# Reading a minibinder's interface with a Parashewanella nucleotidyltransferase

The binder covers a mostly helical surface of a nucleotidyltransferase from Parashewanella, where leucine and methionine side chains lie among charged and polar ones.

Target sequence: MVDKFERFKLRFSNLKLSFDNLSDACQMKQYSALELTGVIKTFEMTFELTWKTLKDLLEYEGYTEASPRSVIRTALQAGLITSSDCECLLSALNNRNLLTHTYDKQLAEKSLKIIKKEYFSVLESVVETLSRRTL

Starting minibinder, 63 residues: MSEEEKKEREKVIEEGRKQLEEMKKKGLSPRDLKAFALLFFKKYIEDGLIDFKTMLEVVKEVV

Backbone model:
């Protein structure tokens, strides 16, 4: 049986690798059509792992939240994320279908611009915060 | 991990490797092979069956 803190650390390590891959991909100067789709899918995966890692930490601290929205809101109430982080993560959650158009290159390029401009920094901030909680 | 999850995990890894080798034969570049792997493994990584490190190892084996 893996204890709750160990589960959090395992999911965080997976999140960190996914985020680092996203960070590297966001710095590429040119994308093939398949690479562009891959970056957007890496963002989706990193976002999913972010709220699930928050969920695992909250469970270690005694909370029992299940939905991504309730996890994000409870993370704010527990002091794990800032109000600005919470608003940004909820925005990403509400807009995820619009962000993930992967079959139309023009829409995918627009989504990537939004990801880089609006959402990359909150993922970076939350990853940094969760990293400190692994100690 | 249950014995059934271990069998499913191994099935997914083998299917991913097989598809990557097929794409390599079709001429995909190493960067496109990694992108294809991300598309194939994403759901399994999100669900916890496959970790990100395992996907990267499969890509490295094919590349």
């Amino acid at each position: 049986m893996v204890d709750k803190f160990e589960r959090f650390k395992l999911r965080f390590s997976n999140l960190k690798l996914s985020f680092d891959n996203l960070s590297d991909a966001c710095q590429m100067k040119q994308y093939s059509a398949l690479e562009l789709t891959g970056v957007i899918k890496t963002f989706e995966m990193t976002f999913e792992l972010t709220w699930k890692t928050l969920k695992d930490l909250l469970e270690y601290e005694g909370y029992t939240e299940a939905s991504p929205r309730s996890v994000i809101r409870t993370a704010l109430q527990a002091g794990l994320i800032t109000s600005s982080d919470c608003e940004c993560l909820l925005s990403a959650l509400n807009n995820r279908n619009l962000l993930t158009h992967t079959y139309d290159k023009q829409l995918a390029e627009k989504s990537l611009k939004i990801i880089k401009k609006e959402y990359f920094s909150v993922l970076e901030s939350v990853v940094e915060t969760l990293s400190r909680r692994t100690l | 991990m249950s014995e059934e999850e271990k069998k499913e995990r191994e099935k997914v890894i083998e299917e991913g490797r097989k598809q990557l080798e097929e794409m390599k034969k079709k001429g995909l570049s190493p960067r496109d092979l990694k992108a294809f792997a991300l598309l194939f493994f994403k759901k399994y990584i999100e669900d916890g069956l496959i970790d990100f490190k395992t996907m990267l190892e499969v890509v490295k084996e094919v590349v």

The binder's second helix runs from target L34 and E35 past target M45, and its third helix meets target N14 and L17. All structures and binding effects here, however plausible, are computed rather than measured.

Each round mutates the reference, meaning the best design so far. Mutations always refer to the binder, and target residues are marked as such.

## The second helix and its neighbours

Round 1. R31→H + E46→V + F52→Y — predicted call: far worse. In the reference, R31 forms a salt bridge with target E35, E46 lies against target M45 and E48, and F52 nestles among target L17, S18, N21 and M45. The variant cannot be placed reliably, so the cause stays open.

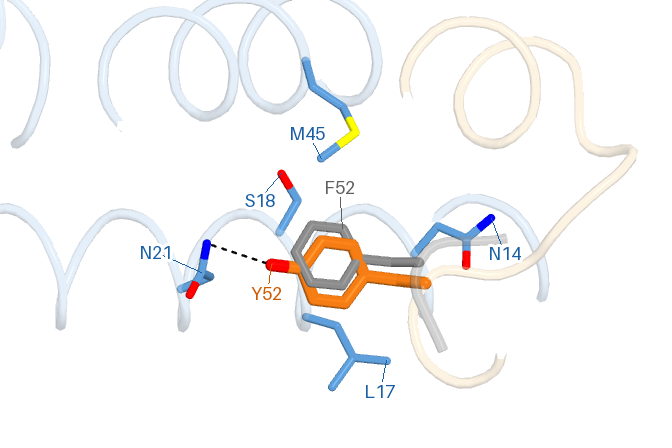
F52→Y near target L17, N21 and M45, with the old side chain gray, the new one orange and target residues blue. Throughout, dashed lines are the polar contacts of just the one model drawn; only those that persist from model to model count as bonds in the text.

Round 2. The binder carrying R31→K + K42→S is predicted to fall far short of the reference. Lysine 31 keeps the charge but loses arginine's salt bridge to target E35 and hydrogen bond to the target Q30 backbone, perhaps for lack of the forked guanidinium group. Serine 42 gives up a salt bridge to target E44.

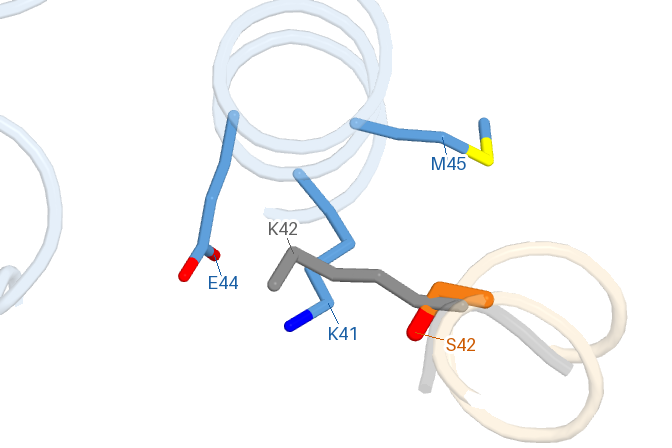
K42→S beside target K41, E44 and M45.

Round 3. With I45→M + F52→E, the binder likely ranks far below the reference. Both original side chains touch target M45. No trustworthy pose emerges, though replacing an aromatic ring with a charge plausibly disrupts this nonpolar cluster.

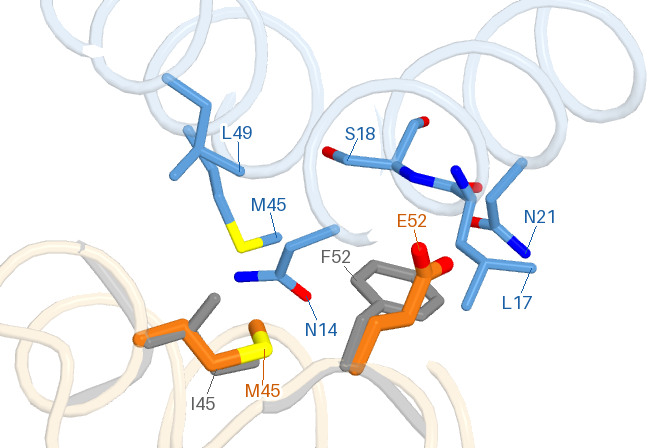
I45→M + F52→E, overlaid on the earlier pose, near target L17 and M45.

Round 4. The modelled interaction of the L39→S + I45→F variant is far weaker than the reference's. L39 normally rests on target T37 and K41, and I45 on target M45. Serine may be too small or phenylalanine too bulky, but the variant's placement is uncertain.

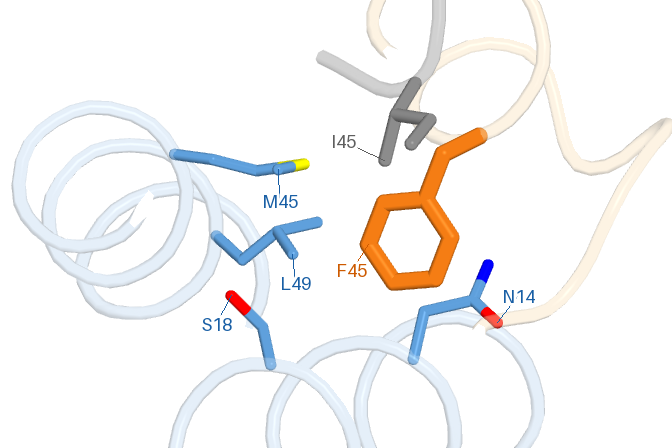
I45→F near target N14, S18, M45 and L49.

Round 5. I45→V — predicted call: far worse. Valine, just one carbon smaller, still touches target M45, while binder L38 gains contact with target G38 and binder A35 leaves target E35. These shifts hardly explain so large a loss, which suggests that position 45 needs a precise fit.

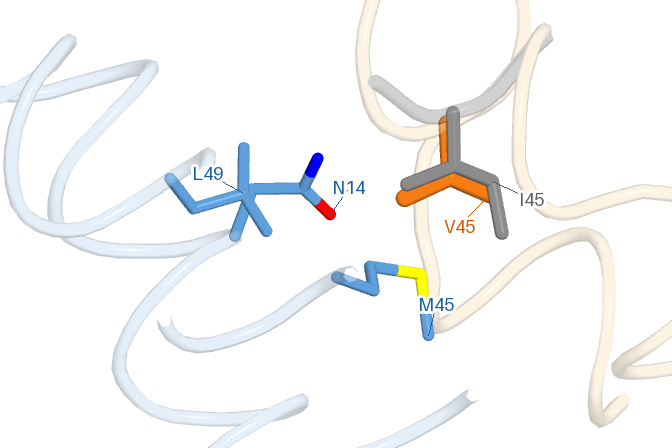
I45→V near target N14, M45 and L49.

## Around the loop between the second and third helices

Round 6. The binder carrying G48→D is predicted to outperform the reference. The loop glycine has no lasting target contact, whereas aspartate forms a salt bridge with target R11, the likely source of the gain. D48 is carried forward.

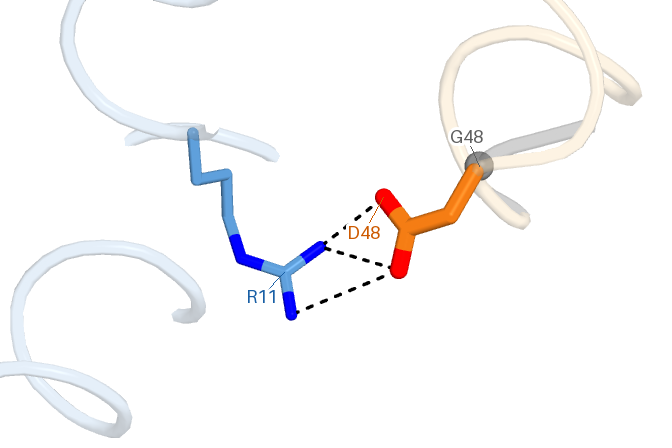
G48→D beside target R11.

Round 7. With K34→T + L39→S + I45→W, the binder likely ranks far below the reference. K34 only grazes target N21 beforehand, while L39 and I45 supply nonpolar packing. Tryptophan may crowd target M45, but there is no dependable pose to confirm this.

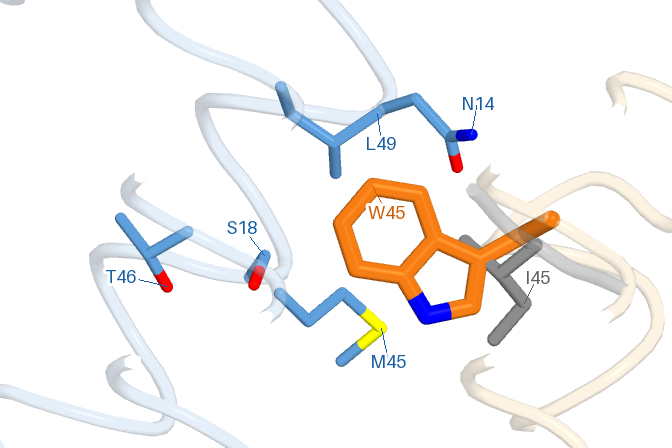
I45→W, overlaid on the earlier pose, near target M45, T46 and L49.

Round 8. The I45→Q + D48→A variant loses much of the reference's computed binding strength. Its position is unresolved, but glutamine would bring a polar amide to target M45, and alanine cannot pair with target R11.

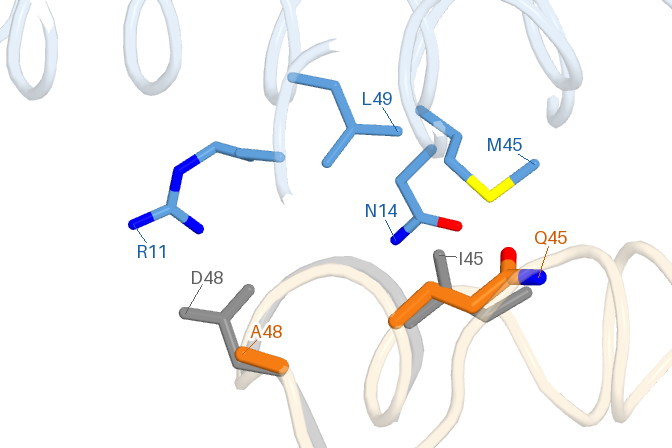
I45→Q + D48→A, overlaid on the earlier pose, near target R11 and M45.

Round 9. I45→M + D48→N — predicted call: far worse. Though these mutations look conservative, methionine lacks the branched shape that meets target M45, and asparagine lacks the charge that attracts target R11. Either could matter, and the new contacts cannot be read with confidence.

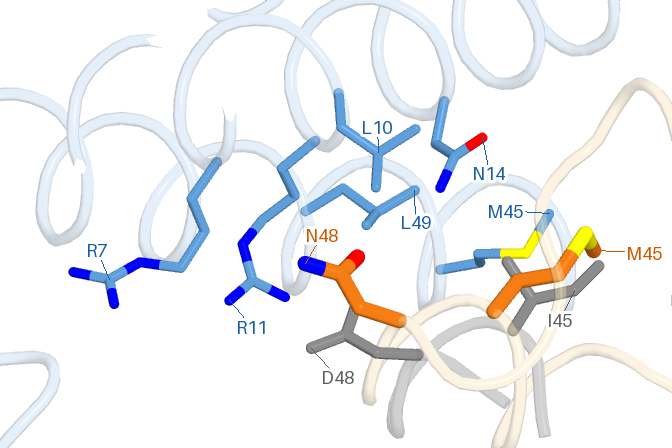
I45→M + D48→N near target R11, N14 and M45.

Round 10. The binder carrying L39→M + F52→K is expected to underperform the reference by a wide margin. No convincing complex results. Lysine probably suits the phenylalanine's niche by target L17 and M45 poorly, although altered packing against target T37 and K41 may contribute.

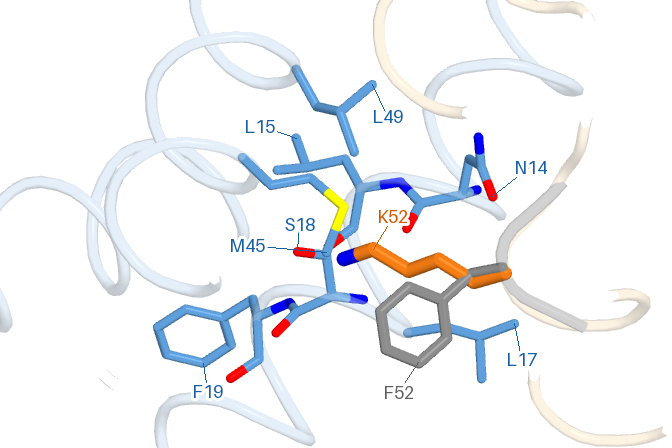
F52→K, overlaid on the earlier pose, near target L17, S18 and M45.

## Along the target helix from L34 to K52

Round 11. With L38→A + E46→M, the binder likely ranks above the reference. Position 38 only brushes the target before and after. Methionine 46 keeps the packing on target M45 and E48 and the backbone hydrogen bond to target K52, while removing a negative charge that target E48 may repel. Binder K34 gains a hydrogen bond to target N21 and binder L39 reaches target L34, though binder K42 now sits near the like-charged target K41. Both mutations are kept and share the credit.

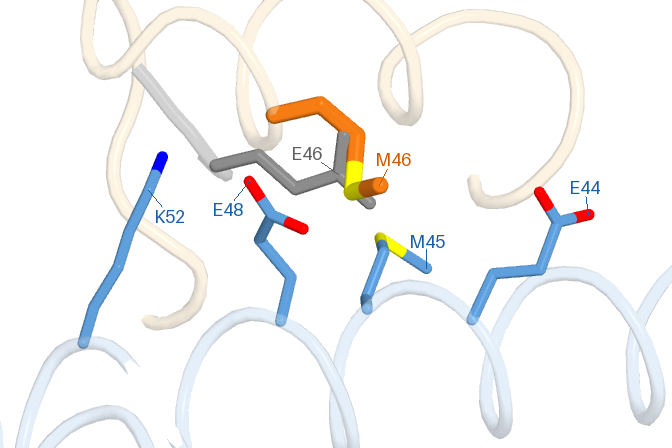
E46→M among target E44, M45, E48 and K52.

Round 12. The modelled interaction of the D32→G + L39→I + K42→A variant gains strength over the reference. Glycine gives up a hydrogen bond to target S32, and alanine a salt bridge to target E44. In exchange, they remove like charges near target E35 and K41 respectively, which may more than compensate. Isoleucine 39 touches target G38 instead of K41, and binder L28 settles against target L34. All three are carried forward, their separate effects unknown.

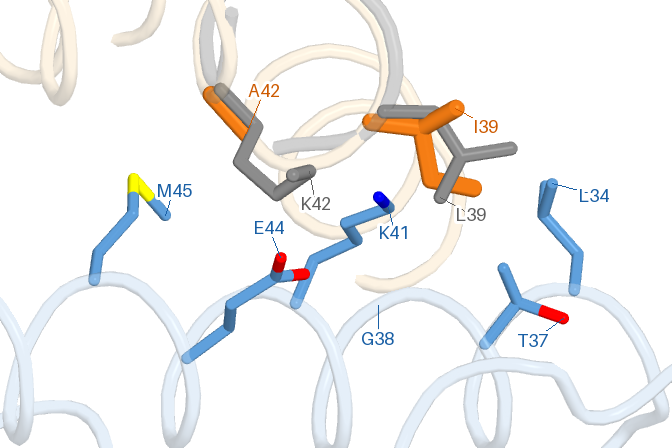
L39→I + K42→A along target L34, T37, G38, K41 and M45.

Round 13. A42→S + K53→E — predicted call: no real difference. Serine retains contact with target K41 and M45. On the third helix, glutamate 53 still touches target L17 and keeps the hydrogen bond to target N14, a backbone interaction that needs no particular side chain. Neither mutation is kept.

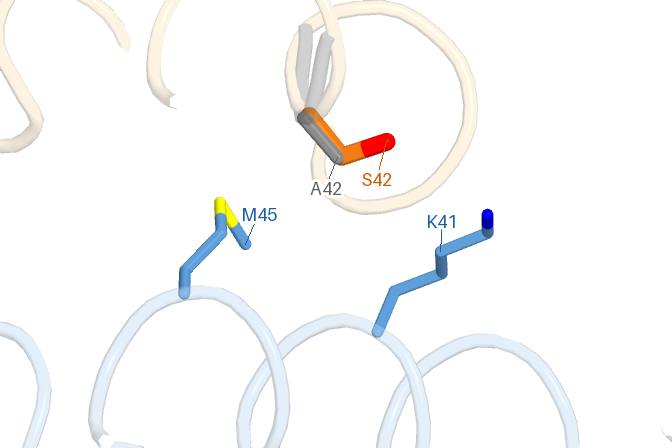
A42→S beside target K41 and M45.

Round 14. The binder carrying A35→V + D48→M is predicted to bind far less well than the reference. By now D48 forms salt bridges with target R11 and K52, whereas methionine merely lies against target L10 and R11. Valine still meets target L34 and E35, but its bulk may nudge the helix: binder R31 loses its hydrogen bond to target Q30, and binder I39 and A42 lose some packing.

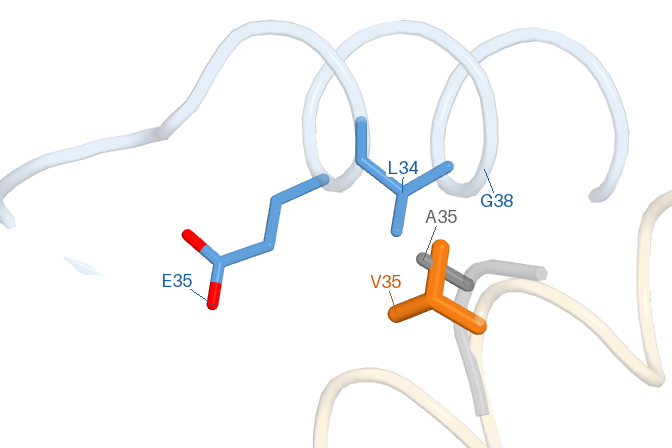
A35→V beside target L34, E35 and G38.

## The loops and the third helix

Round 15. With M46→K + D51→E, the binder likely ranks alongside the reference. Lysine makes a salt bridge to target E44 and keeps the contacts with target E48 and K52, while loop residue 51 loosens against target N14. The effects may cancel or both be small, and the reference stands.

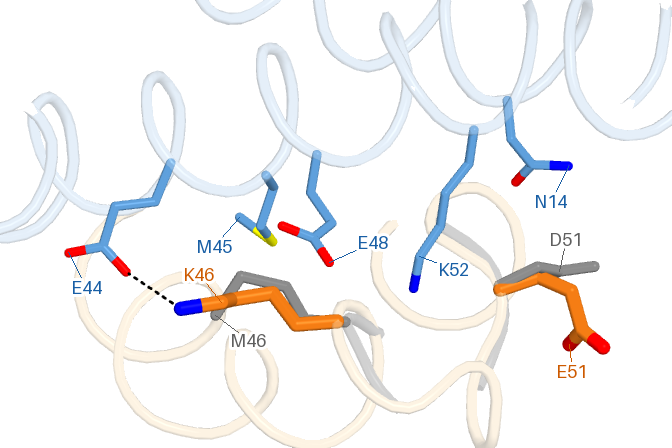
M46→K + D51→E near target N14, E44, E48 and K52.

Round 16. The D48→A variant loses computed binding strength against the reference. The salt bridges to target R11 and K52 disappear, and alanine offers no stable contact in return. This lone mutation supports the inference that the loop benefits from a negative charge.

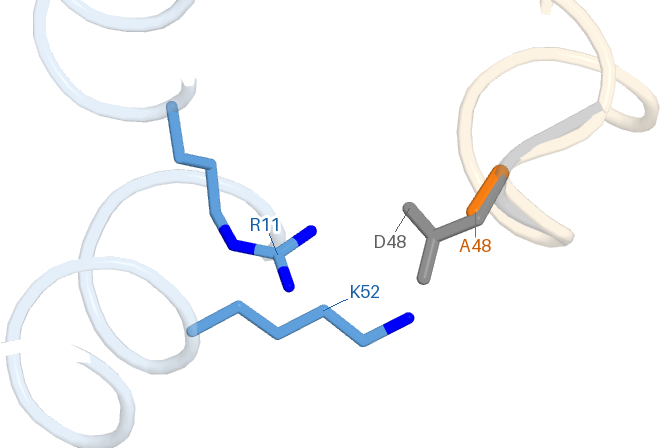
D48→A near target R11 and K52.

Round 17. L28→D + D48→N + L56→M — predicted call: worse. Loop residue 28 lets go of target L34, and third-helix residue 56 of target L17. Neutral asparagine only skims target R11, without aspartate's salt bridges. Any of these losses could contribute.

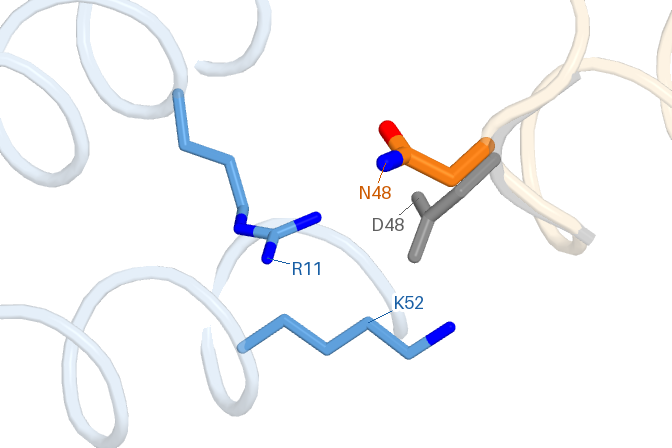
D48→N near target R11 and K52.

Round 18. The binder carrying I45→L + F52→E + L56→S is expected to trail the reference by far. Leucine touches target M45 and adds target L49. Glutamate hydrogen-bonds to target N21 but loses the ring's contact with target M45, and serine no longer holds target L17. The new contacts apparently cannot make up for the disturbed nonpolar packing.

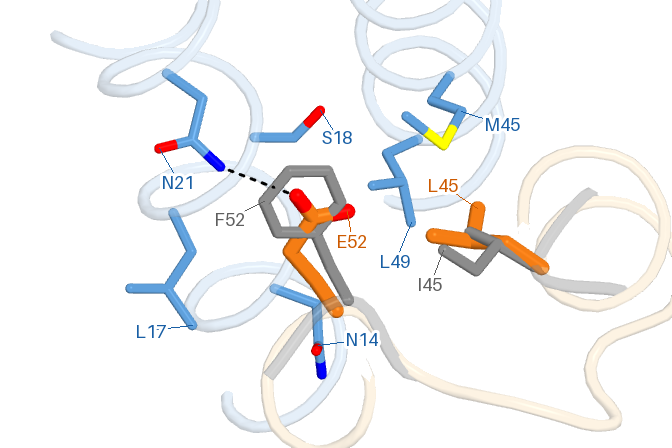
I45→L + F52→E near target L17, N21, M45 and L49.

## The whole interface

The best design is that of round 12, predicted to bind far better than the start, with a confidently modelled interface. It carries D32→G + L38→A + L39→I + K42→A + E46→M + G48→D.

Final sequence: MSEEEKKEREKVIEEGRKQLEEMKKKGLSPRGLKAFAAIFFAKYIMDDLIDFKTMLEVVKEVV

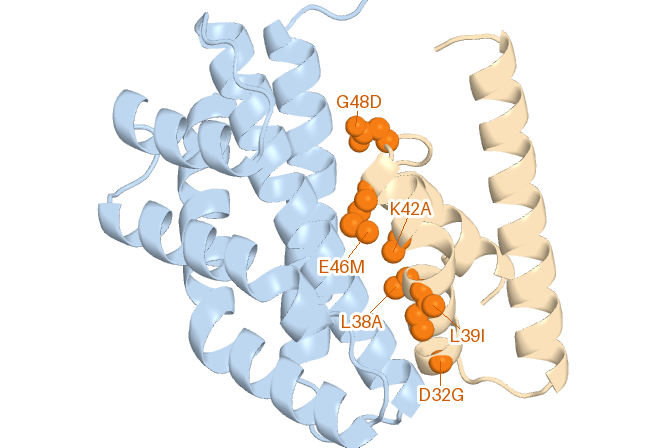
The final complex, with the target pale blue, the binder pale orange and side chains that differ from the start as orange spheres.

The predictions favor a nonpolar centre, with binder I45 against target M45 and binder F52 between target L17 and M45. Even valine is costly at 45, while the case for F52 rests on combined mutations. They also favor aspartate at 48, facing target R11 and K52.

With less direct support, they favor arginine at binder position 31 for target E35, nonpolar side chains at 28, 39 and 56, and small ones at 32, 35, 38 and 42. Position 46 appears to accept methionine or lysine, and 53 either charge. They argue against reshaping I45, putting a charge at 52 or neutralizing D48, and more tentatively against placing like charges beside target E35, K41 and E48.